# Fitting a minibinder to a sugar phosphotransferase protein

A leucine juts from one of the target's helices, and the starting binder gathers phenylalanine, valine, arginine and methionine around it. The target is the EIIA 2 component of a phosphoenolpyruvate-dependent sugar phosphotransferase system from Lactobacillaceae. Its partner here is a 77-residue minibinder, whose helices 2 and 3 form the interface.

Target: MTVVEEALDPNAIVVNSSAKSKDEVLKELIHQLALAGKVSDEAGFLKDVYVRESEGVTGIGNGVSIPHGRSVSVSEPAVAIATLTTPVEWESLDDEKISIVILFAVTDSTEGAQDHLKMLSEFAKKLGDDDVLDSLKAAQSVHEVIAAFE

Starting binder: MKELYESLMSQDLSDEFKRFLRKVYKRYLRIVEEFKDESGSDEEFQKRKKFFTAAMESVVLEALKINKKEAERERNN

Co-folded model of the target and the binder:
Amino acid sequence: MTVVEEALDPNAIVVNSSAKSKDEVLKELIHQLALAGKVSDEAGFLKDVYVRESEGVTGIGNGVSIPHGRSVSVSEPAVAIATLTTPVEWESLDDEKISIVILFAVTDSTEGAQDHLKMLSEFAKKLGDDDVLDSLKAAQSVHEVIAAFE
Amino acid sequence: MKELYESLMSQDLSDEFKRFLRKVYKRYLRIVEEFKDESGSDEEFQKRKKFFTAAMESVVLEALKINKKEAERERNN
């Protein structure tokens, strides 16, 4: 089983989210992580994600953002994904609106930095493939999102 | 990514951070080589490499900021 397959949790994938802003998307995804038992303090984790956002852009091109938080509120490493029906404004390298959000939750520990490197590198590898991006943008179900990463 | 890596390795940073940075750079190079094998054209390769480089540089810069905050706390505590 690949790193991507191990990190994906169907309960933390939101397909065709109706969120209309960066803040709405982040709150929605953090709530899903909390329901899945991965995040203990939603407001605290949101604050930690915004600390990271103030340190540099997380929109990395192709309509994709990779926000992340290293936080005491995270009990185990996790990834949450949203595909958006309407692209939203997001601080990005290419100034394009964002339609795919991949939120990385990592523990506040030495292992957290290594987990982040492992997860982010494998997801970013997949997200640079136009076929994967097209499949994510066309996905109508959680299963289709998971299948896009194979 | 090479320029960022070389710049940081030349600075007075902790051995722990430099070990992490070597892991990042080694992983970066391995995956870029995979792109070269998988891509049907140089254009496809460069596009994938550009996107991936941006993502990996963001990991390095975040880790650097965390490292500087930890060094400051140790001096202040």

Every structure is predicted, and every outcome comes from comparing computed interfaces, not from measurement. Each variant is made from and judged against the baseline, the best design so far.

## 1. What do Phe20→Glu and Ile66→Gln do?

Together they are predicted to weaken binding. Phe20 on helix 2 lies against the target's Ala113, Gln114 and Leu117, while Ile66 on helix 3 meets its Arg70. The variant cannot be placed reliably. Both swaps make a hydrophobic side chain polar, so either could be responsible.

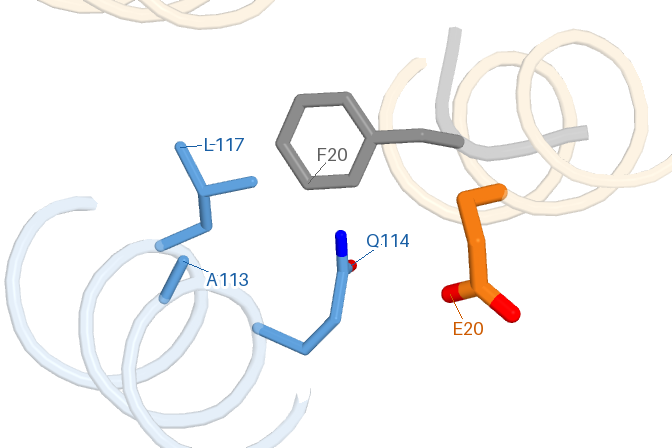
Phe20→Glu beside target Ala113, Gln114 and Leu117, with the old side chain gray, the new one orange and target residues blue. In every panel, a dashed line is a polar contact in that particular model; the discussion ignores those that don't recur across predictions.

## 2. How about Phe20→Trp with Arg27→Ile?

This variant underperforms in silico, and its position on the target is uncertain. Arg27 on helix 2 touches target Leu117, hydrogen-bonds to Ser121 and forms a salt bridge with Glu122. Isoleucine can make neither polar interaction, and tryptophan may be too bulky for Phe20's place.

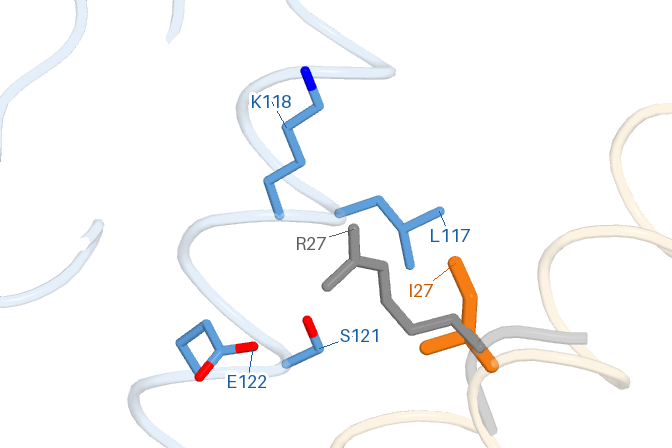
Arg27→Ile beside target Leu117, Lys118, Ser121 and Glu122.

## 3. What comes of Val24→Tyr?

The result is a poorer predicted binder. Val24 on helix 2 rests against target Leu117. Tyrosine's much larger ring may crowd that spot, though there is no dependable pose to confirm it.

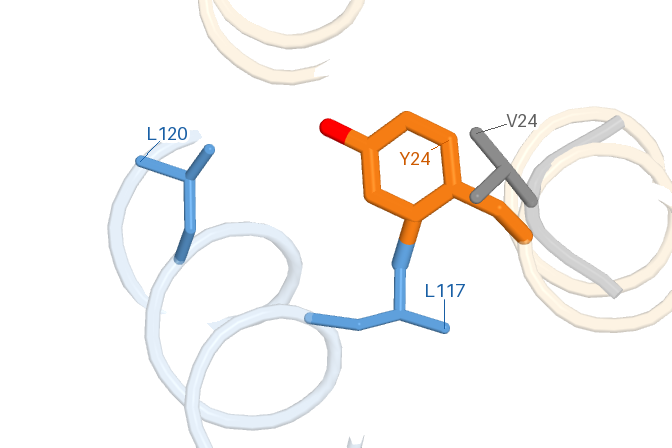
Val24→Tyr near target Leu117 and Leu120.

## 4. How do Phe51→Gln and Phe52→Ile fare?

They underperform badly in silico, leaving the binder without a clear placement. On helix 3, Phe51 reaches between the target's Ile60–Asn62 loop and its helical Ala124, Leu127 and Gly128. Phe52 covers target Ser121 and Ala124. Removing both rings probably sacrifices much of this close packing.

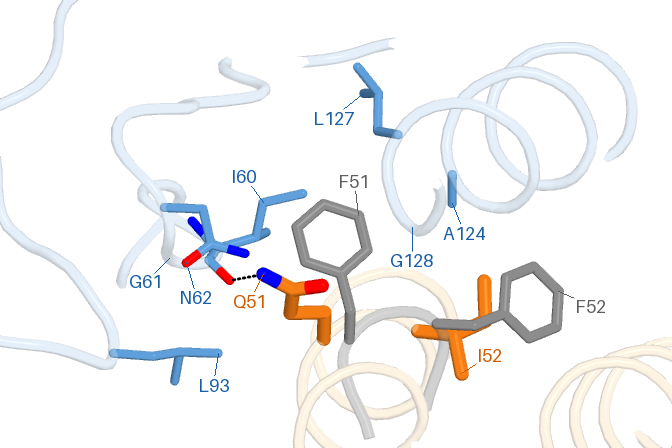
Phe51→Gln and Phe52→Ile with target residues including Ile60, Ala124 and Leu127.

## 5. What does Phe52→Ser do alone?

It is predicted to weaken binding sharply, and no reliable pose emerges. Target Ser121 and Ala124 have small side chains that let a broad ring lie close to their helix. Serine is presumably too short to cover them.

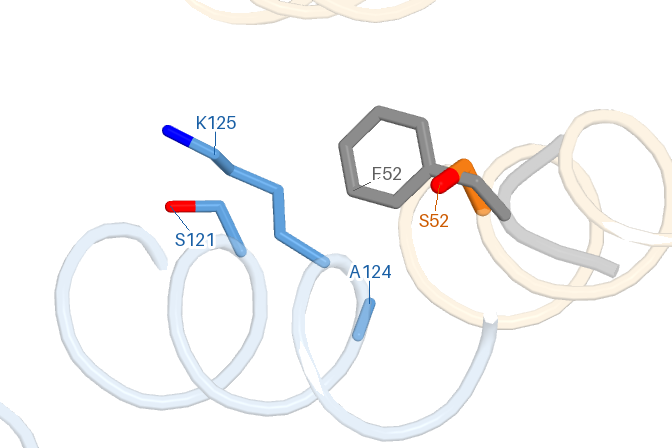
Phe52→Ser opposite target Ser121, Ala124 and Lys125.

## 6. What about Ile31→Leu with Phe51→Ser?

This is a far poorer predicted binder, with unresolved contacts. Ile31 on helix 2 leans on target Lys125, and leucine keeps its hydrophobic character. Serine would largely vacate Phe51's pocket, making it the likelier cause, although the pairing leaves that open.

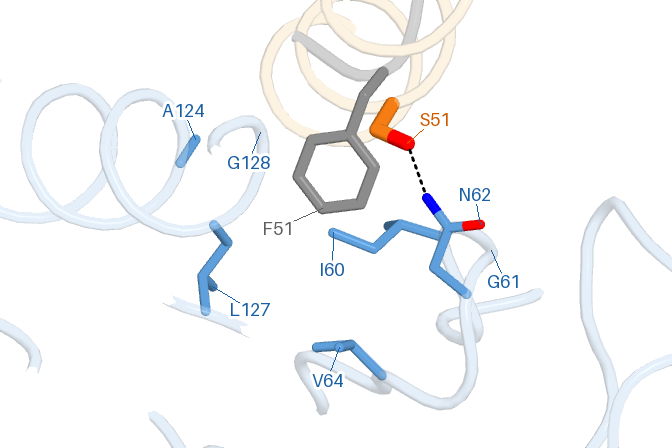
Phe51→Ser among target residues including Ile60, Val64 and Leu127.

## 7. Where do Glu16→Gly and Arg27→Asn lead?

The variant underperforms in silico and has no trustworthy pose. Glu16 has no steady target contact here, but glycine could loosen helix 2. Asparagine, meanwhile, lacks the charge that pairs Arg27 with target Glu122.

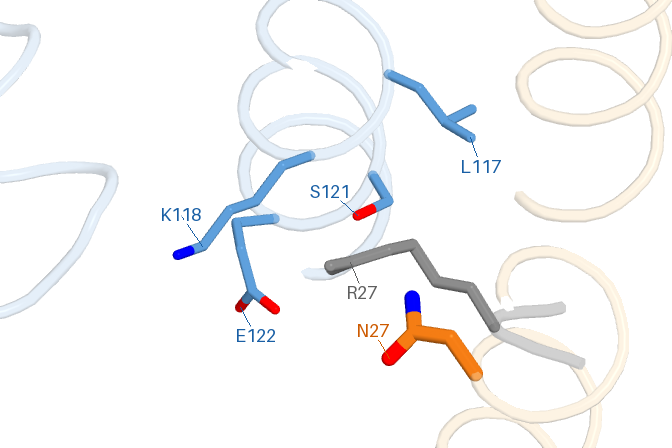
Arg27→Asn beside target Leu117, Lys118, Ser121 and Glu122.

## 8. What comes of Asn67→Phe?

The swap is predicted to strengthen binding, and this variant replaces the starting design as the baseline. Asn67 on helix 3 has no lasting target partner, whereas phenylalanine reaches target Thr110, plausibly covering its methyl group. Elsewhere, the binder's Arg48, Phe51 and Ala55 gain contact with target Gly128, Val64 and Leu120 respectively, suggesting a snugger fit along the helix.

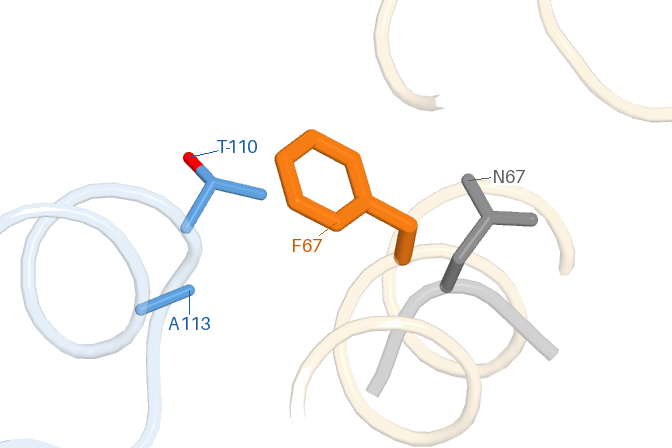
Asn67→Phe near target Thr110 and Ala113, with the old binder laid onto the new pose.

## 9. What do Phe35→Tyr and Arg48→Tyr do?

They make a poorer predicted binder. Phe35 on helix 2 lies along target Lys125, but Tyr35 only grazes target Gly128, a residue that Tyr48 touches just as arginine does.

The binder's Lys47 trades its salt bridge with target Asp130 for a hydrogen bond to target Asn62, and binder Glu44 comes near the like-charged Asp130. These less favorable electrostatics may contribute.

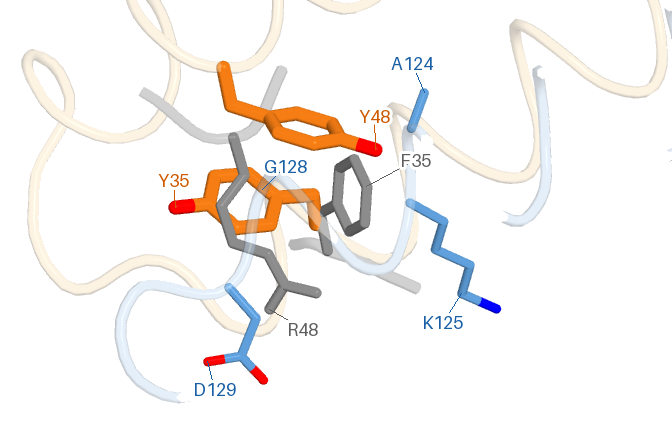
Arg48→Tyr and Phe35→Tyr near target Ala124, Lys125, Gly128 and Asp129.

## 10. How about Phe51→Leu with Phe67→Asn?

Predicted binding weakens. Leu51 keeps target Ile60, Ala124 and Leu127 but misses Val64 and Gly128. Asn67 gives up target Thr110, and the binder's Ile66 loses target Ser109 and Thr110. Because this undoes the helpful swap at 67, leucine's own cost is unclear.

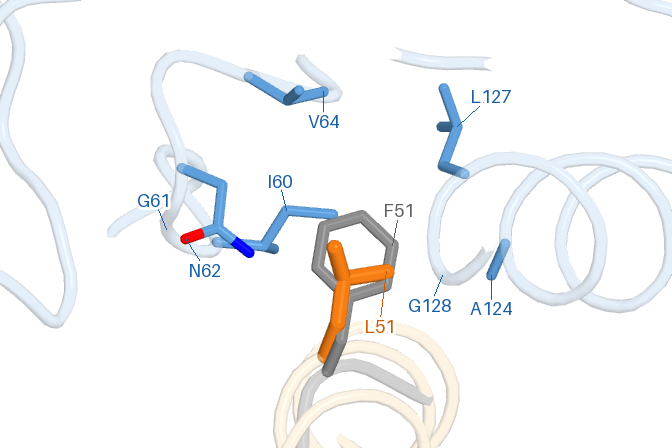
Phe51→Leu among target residues including Ile60, Val64, Ala124 and Leu127.

## 11. How do Arg48→Ser and Ile66→Asn fare?

The pair underperforms by a wide margin in silico, with no settled pose. In the baseline, Arg48 touches target Gly128, and binder Ile66 nestles among target Arg70, Ser109, Thr110 and Ala113. Small polar replacements probably thin the packing at both ends of helix 3's contact surface.

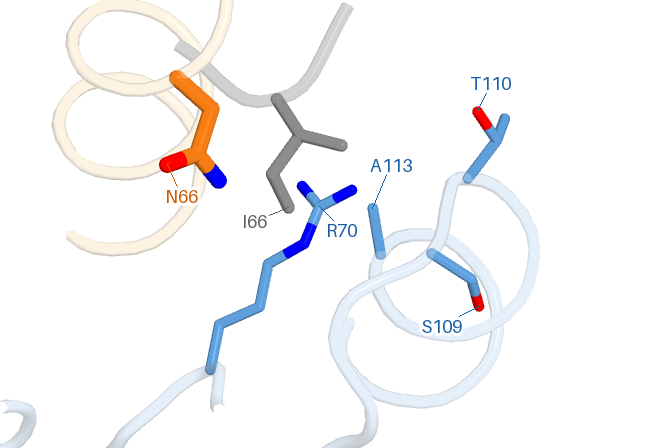
Ile66→Asn beside target Arg70, Ser109, Thr110 and Ala113.

## 12. What follows from Glu34→Tyr and Phe35→Asp?

Binding is predicted to weaken greatly, and the binder's placement becomes uncertain. These helix 2 neighbors both hold target Lys125, Glu34 through a salt bridge and Phe35 through packing. The swaps reverse the order of acid and ring, which may leave neither well positioned.

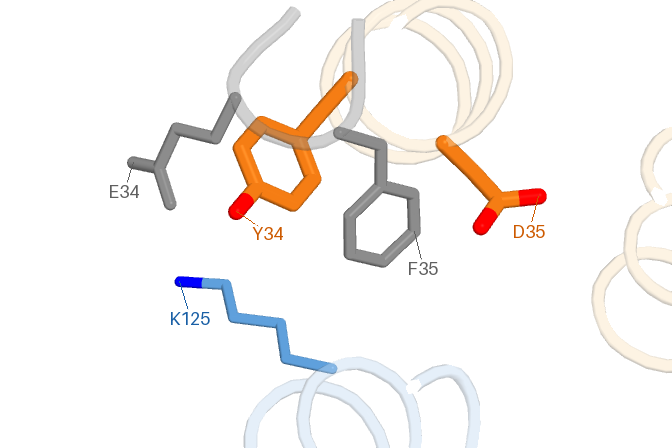
Phe35→Asp and Glu34→Tyr around target Lys125.

## 13. What about Ser58→Met with Val59→Leu?

This variant outperforms in silico and becomes the baseline. On helix 3, Ser58's hydrogen bond to target Arg52 gives way to methionine lying against the target's Thr58, Ile60 and Ile66. Leu59 retains valine's partners, target Leu117 and Leu120, and adds His116. The longer hydrophobic side chains seem to fill the interface better, though their contributions cannot be separated.

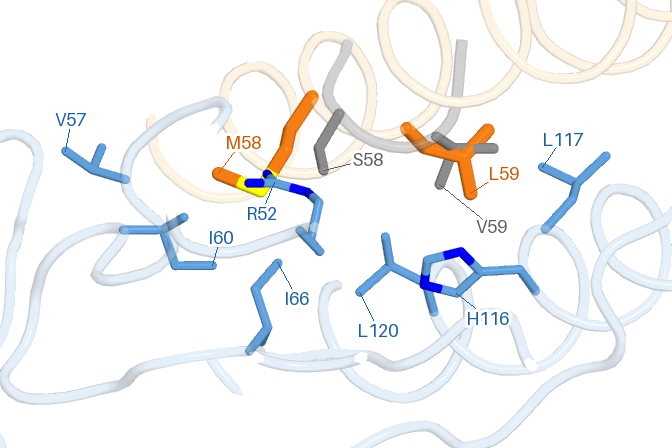
Val59→Leu and Ser58→Met with target residues including Arg52, Ile60, His116 and Leu120.

## 14. Where do Ile66→Phe and Glu70→Lys lead?

They give a better predicted binder, and both are carried forward. Phe66 meets the same target residues as isoleucine (Arg70, Ser109 and Thr110), while Lys70, farther along helix 3, only brushes the Thr110 that glutamate rests against.

Those contacts alone do not explain the gain. New ones nearby may help, as the binder's Met58, Lys65 and Phe67 now touch target Val57, Glu55 and Ala113 respectively.

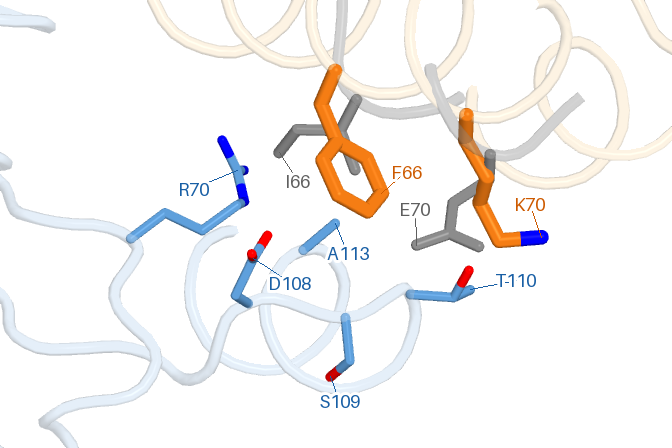
Ile66→Phe and Glu70→Lys near target Arg70, Asp108, Ser109, Thr110 and Ala113.

## 15. What do Val24→Ala and Glu62→Asp do?

The pair is predicted to strengthen binding and joins the baseline. Ala24 still touches target Leu117. On helix 3, Asp62 stays against target Arg52 and His68, but the salt bridge moves from target Arg70 to Arg52. The shorter acid may suit that pairing, yet it also sits near the target's negative Glu55, so the reason for the gain is uncertain.

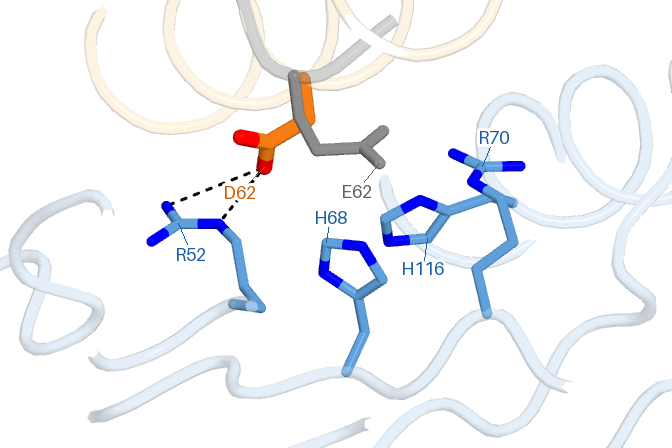
Glu62→Asp among target Arg52, His68, Arg70 and His116.

## 16. How about Glu16→Asp with Arg27→Gln?

Predicted binding is about the same, so the baseline stays. Glu16 by now hydrogen-bonds to target Thr110, a contact that aspartate loses. Gln27 gives up the salt bridge and the contacts with target Leu117 and Lys118, but hydrogen-bonds to target Ser121 and Glu122, which may compensate.

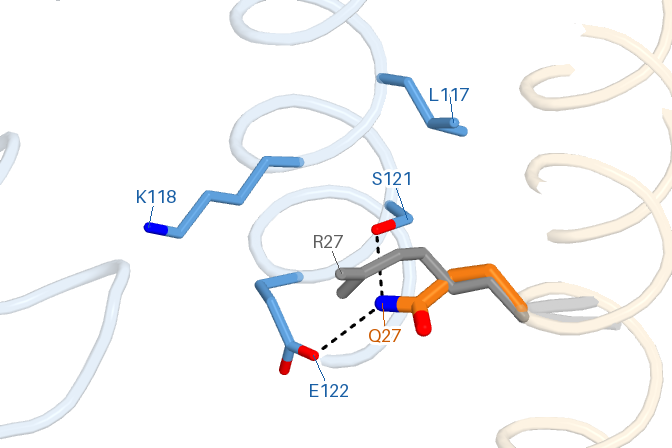
Arg27→Gln beside target Leu117, Lys118, Ser121 and Glu122.

## 17. What follows from Ser7→Glu and Lys47→Arg?

The variant performs on a par with the baseline in silico and is not kept. Position 7 on helix 1 makes no steady target contact either way. On helix 3, arginine preserves lysine's salt bridge with target Asp130, so either positive side chain appears to serve.

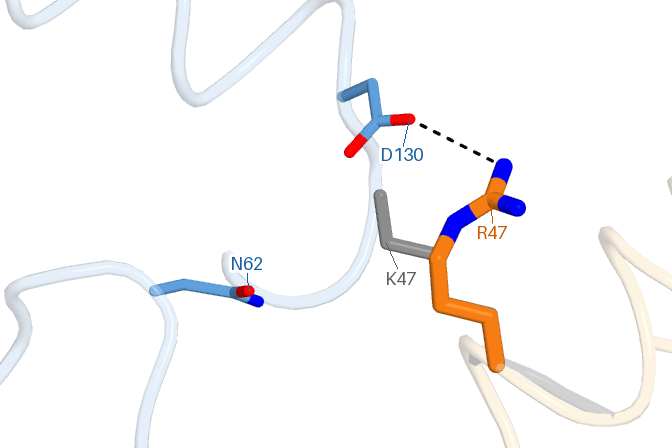
Lys47→Arg near target Asn62 and Asp130.

## 18. What comes of Phe20→Ser?

It yields a much poorer predicted binder. Serine hydrogen-bonds to target Gln114 but abandons the ring's packing across Ala113, Gln114 and Leu117. The binder's Ala24 and Arg27 also lose that leucine, and Glu16 loses its hydrogen bond to target Thr110. New contacts from helix 3 apparently cannot make up the difference.

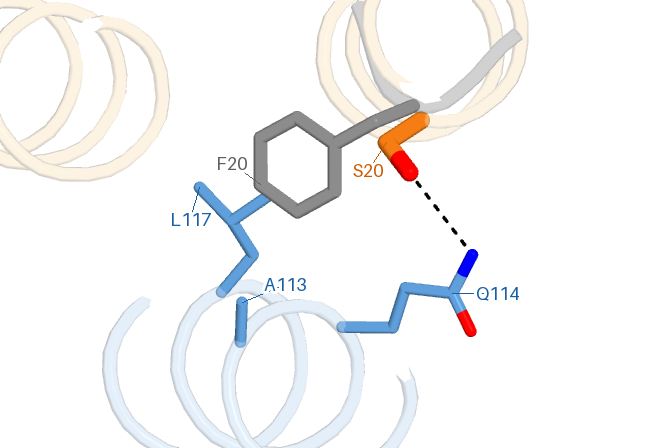
Phe20→Ser beside target Ala113, Gln114 and Leu117.

## What does this target want from a binder?

The best design overall is variant 15, a far better predicted binder than the start. It carries Val24→Ala, Ser58→Met, Val59→Leu, Glu62→Asp, Ile66→Phe, Asn67→Phe and Glu70→Lys.

Final binder: MKELYESLMSQDLSDEFKRFLRKAYKRYLRIVEEFKDESGSDEEFQKRKKFFTAAMEMLVLDALKFFKKKAERERNN

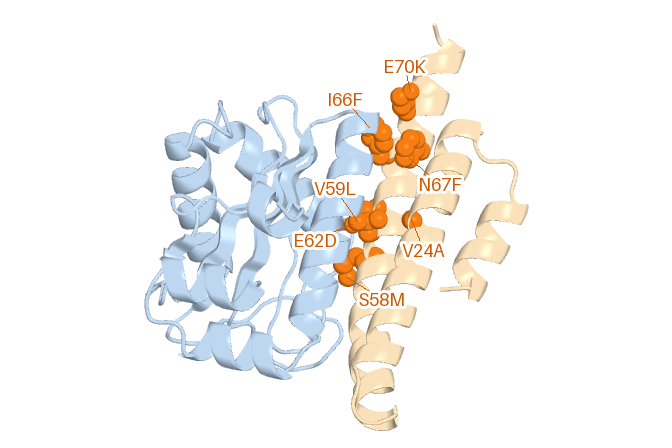
The whole final complex, with the target pale blue, the binder pale orange and side chains that differ from the start as orange spheres.

The predictions favor phenylalanines along the target helix that bears Leu117. Single swaps support them at binder positions 20, 52 and 67, and paired swaps point the same way at 51. Also on paired evidence, they favor sizeable hydrophobic side chains at 58, 59 and 66 (methionine, leucine and phenylalanine).

Around that core, the favored designs match the target's charges: binder Glu34 faces its Lys125, a lysine or arginine at 47 faces its Asp130, Asp62 faces its Arg52, and Lys65 faces its Glu55. Position 27 seems to need a long polar side chain, arginine or glutamine, to reach target Ser121 and Glu122.

The predictions argue against a bulky ring at 24, against reversing the acid and ring at 34 and 35, and above all against small polar residues in place of the aromatic anchors.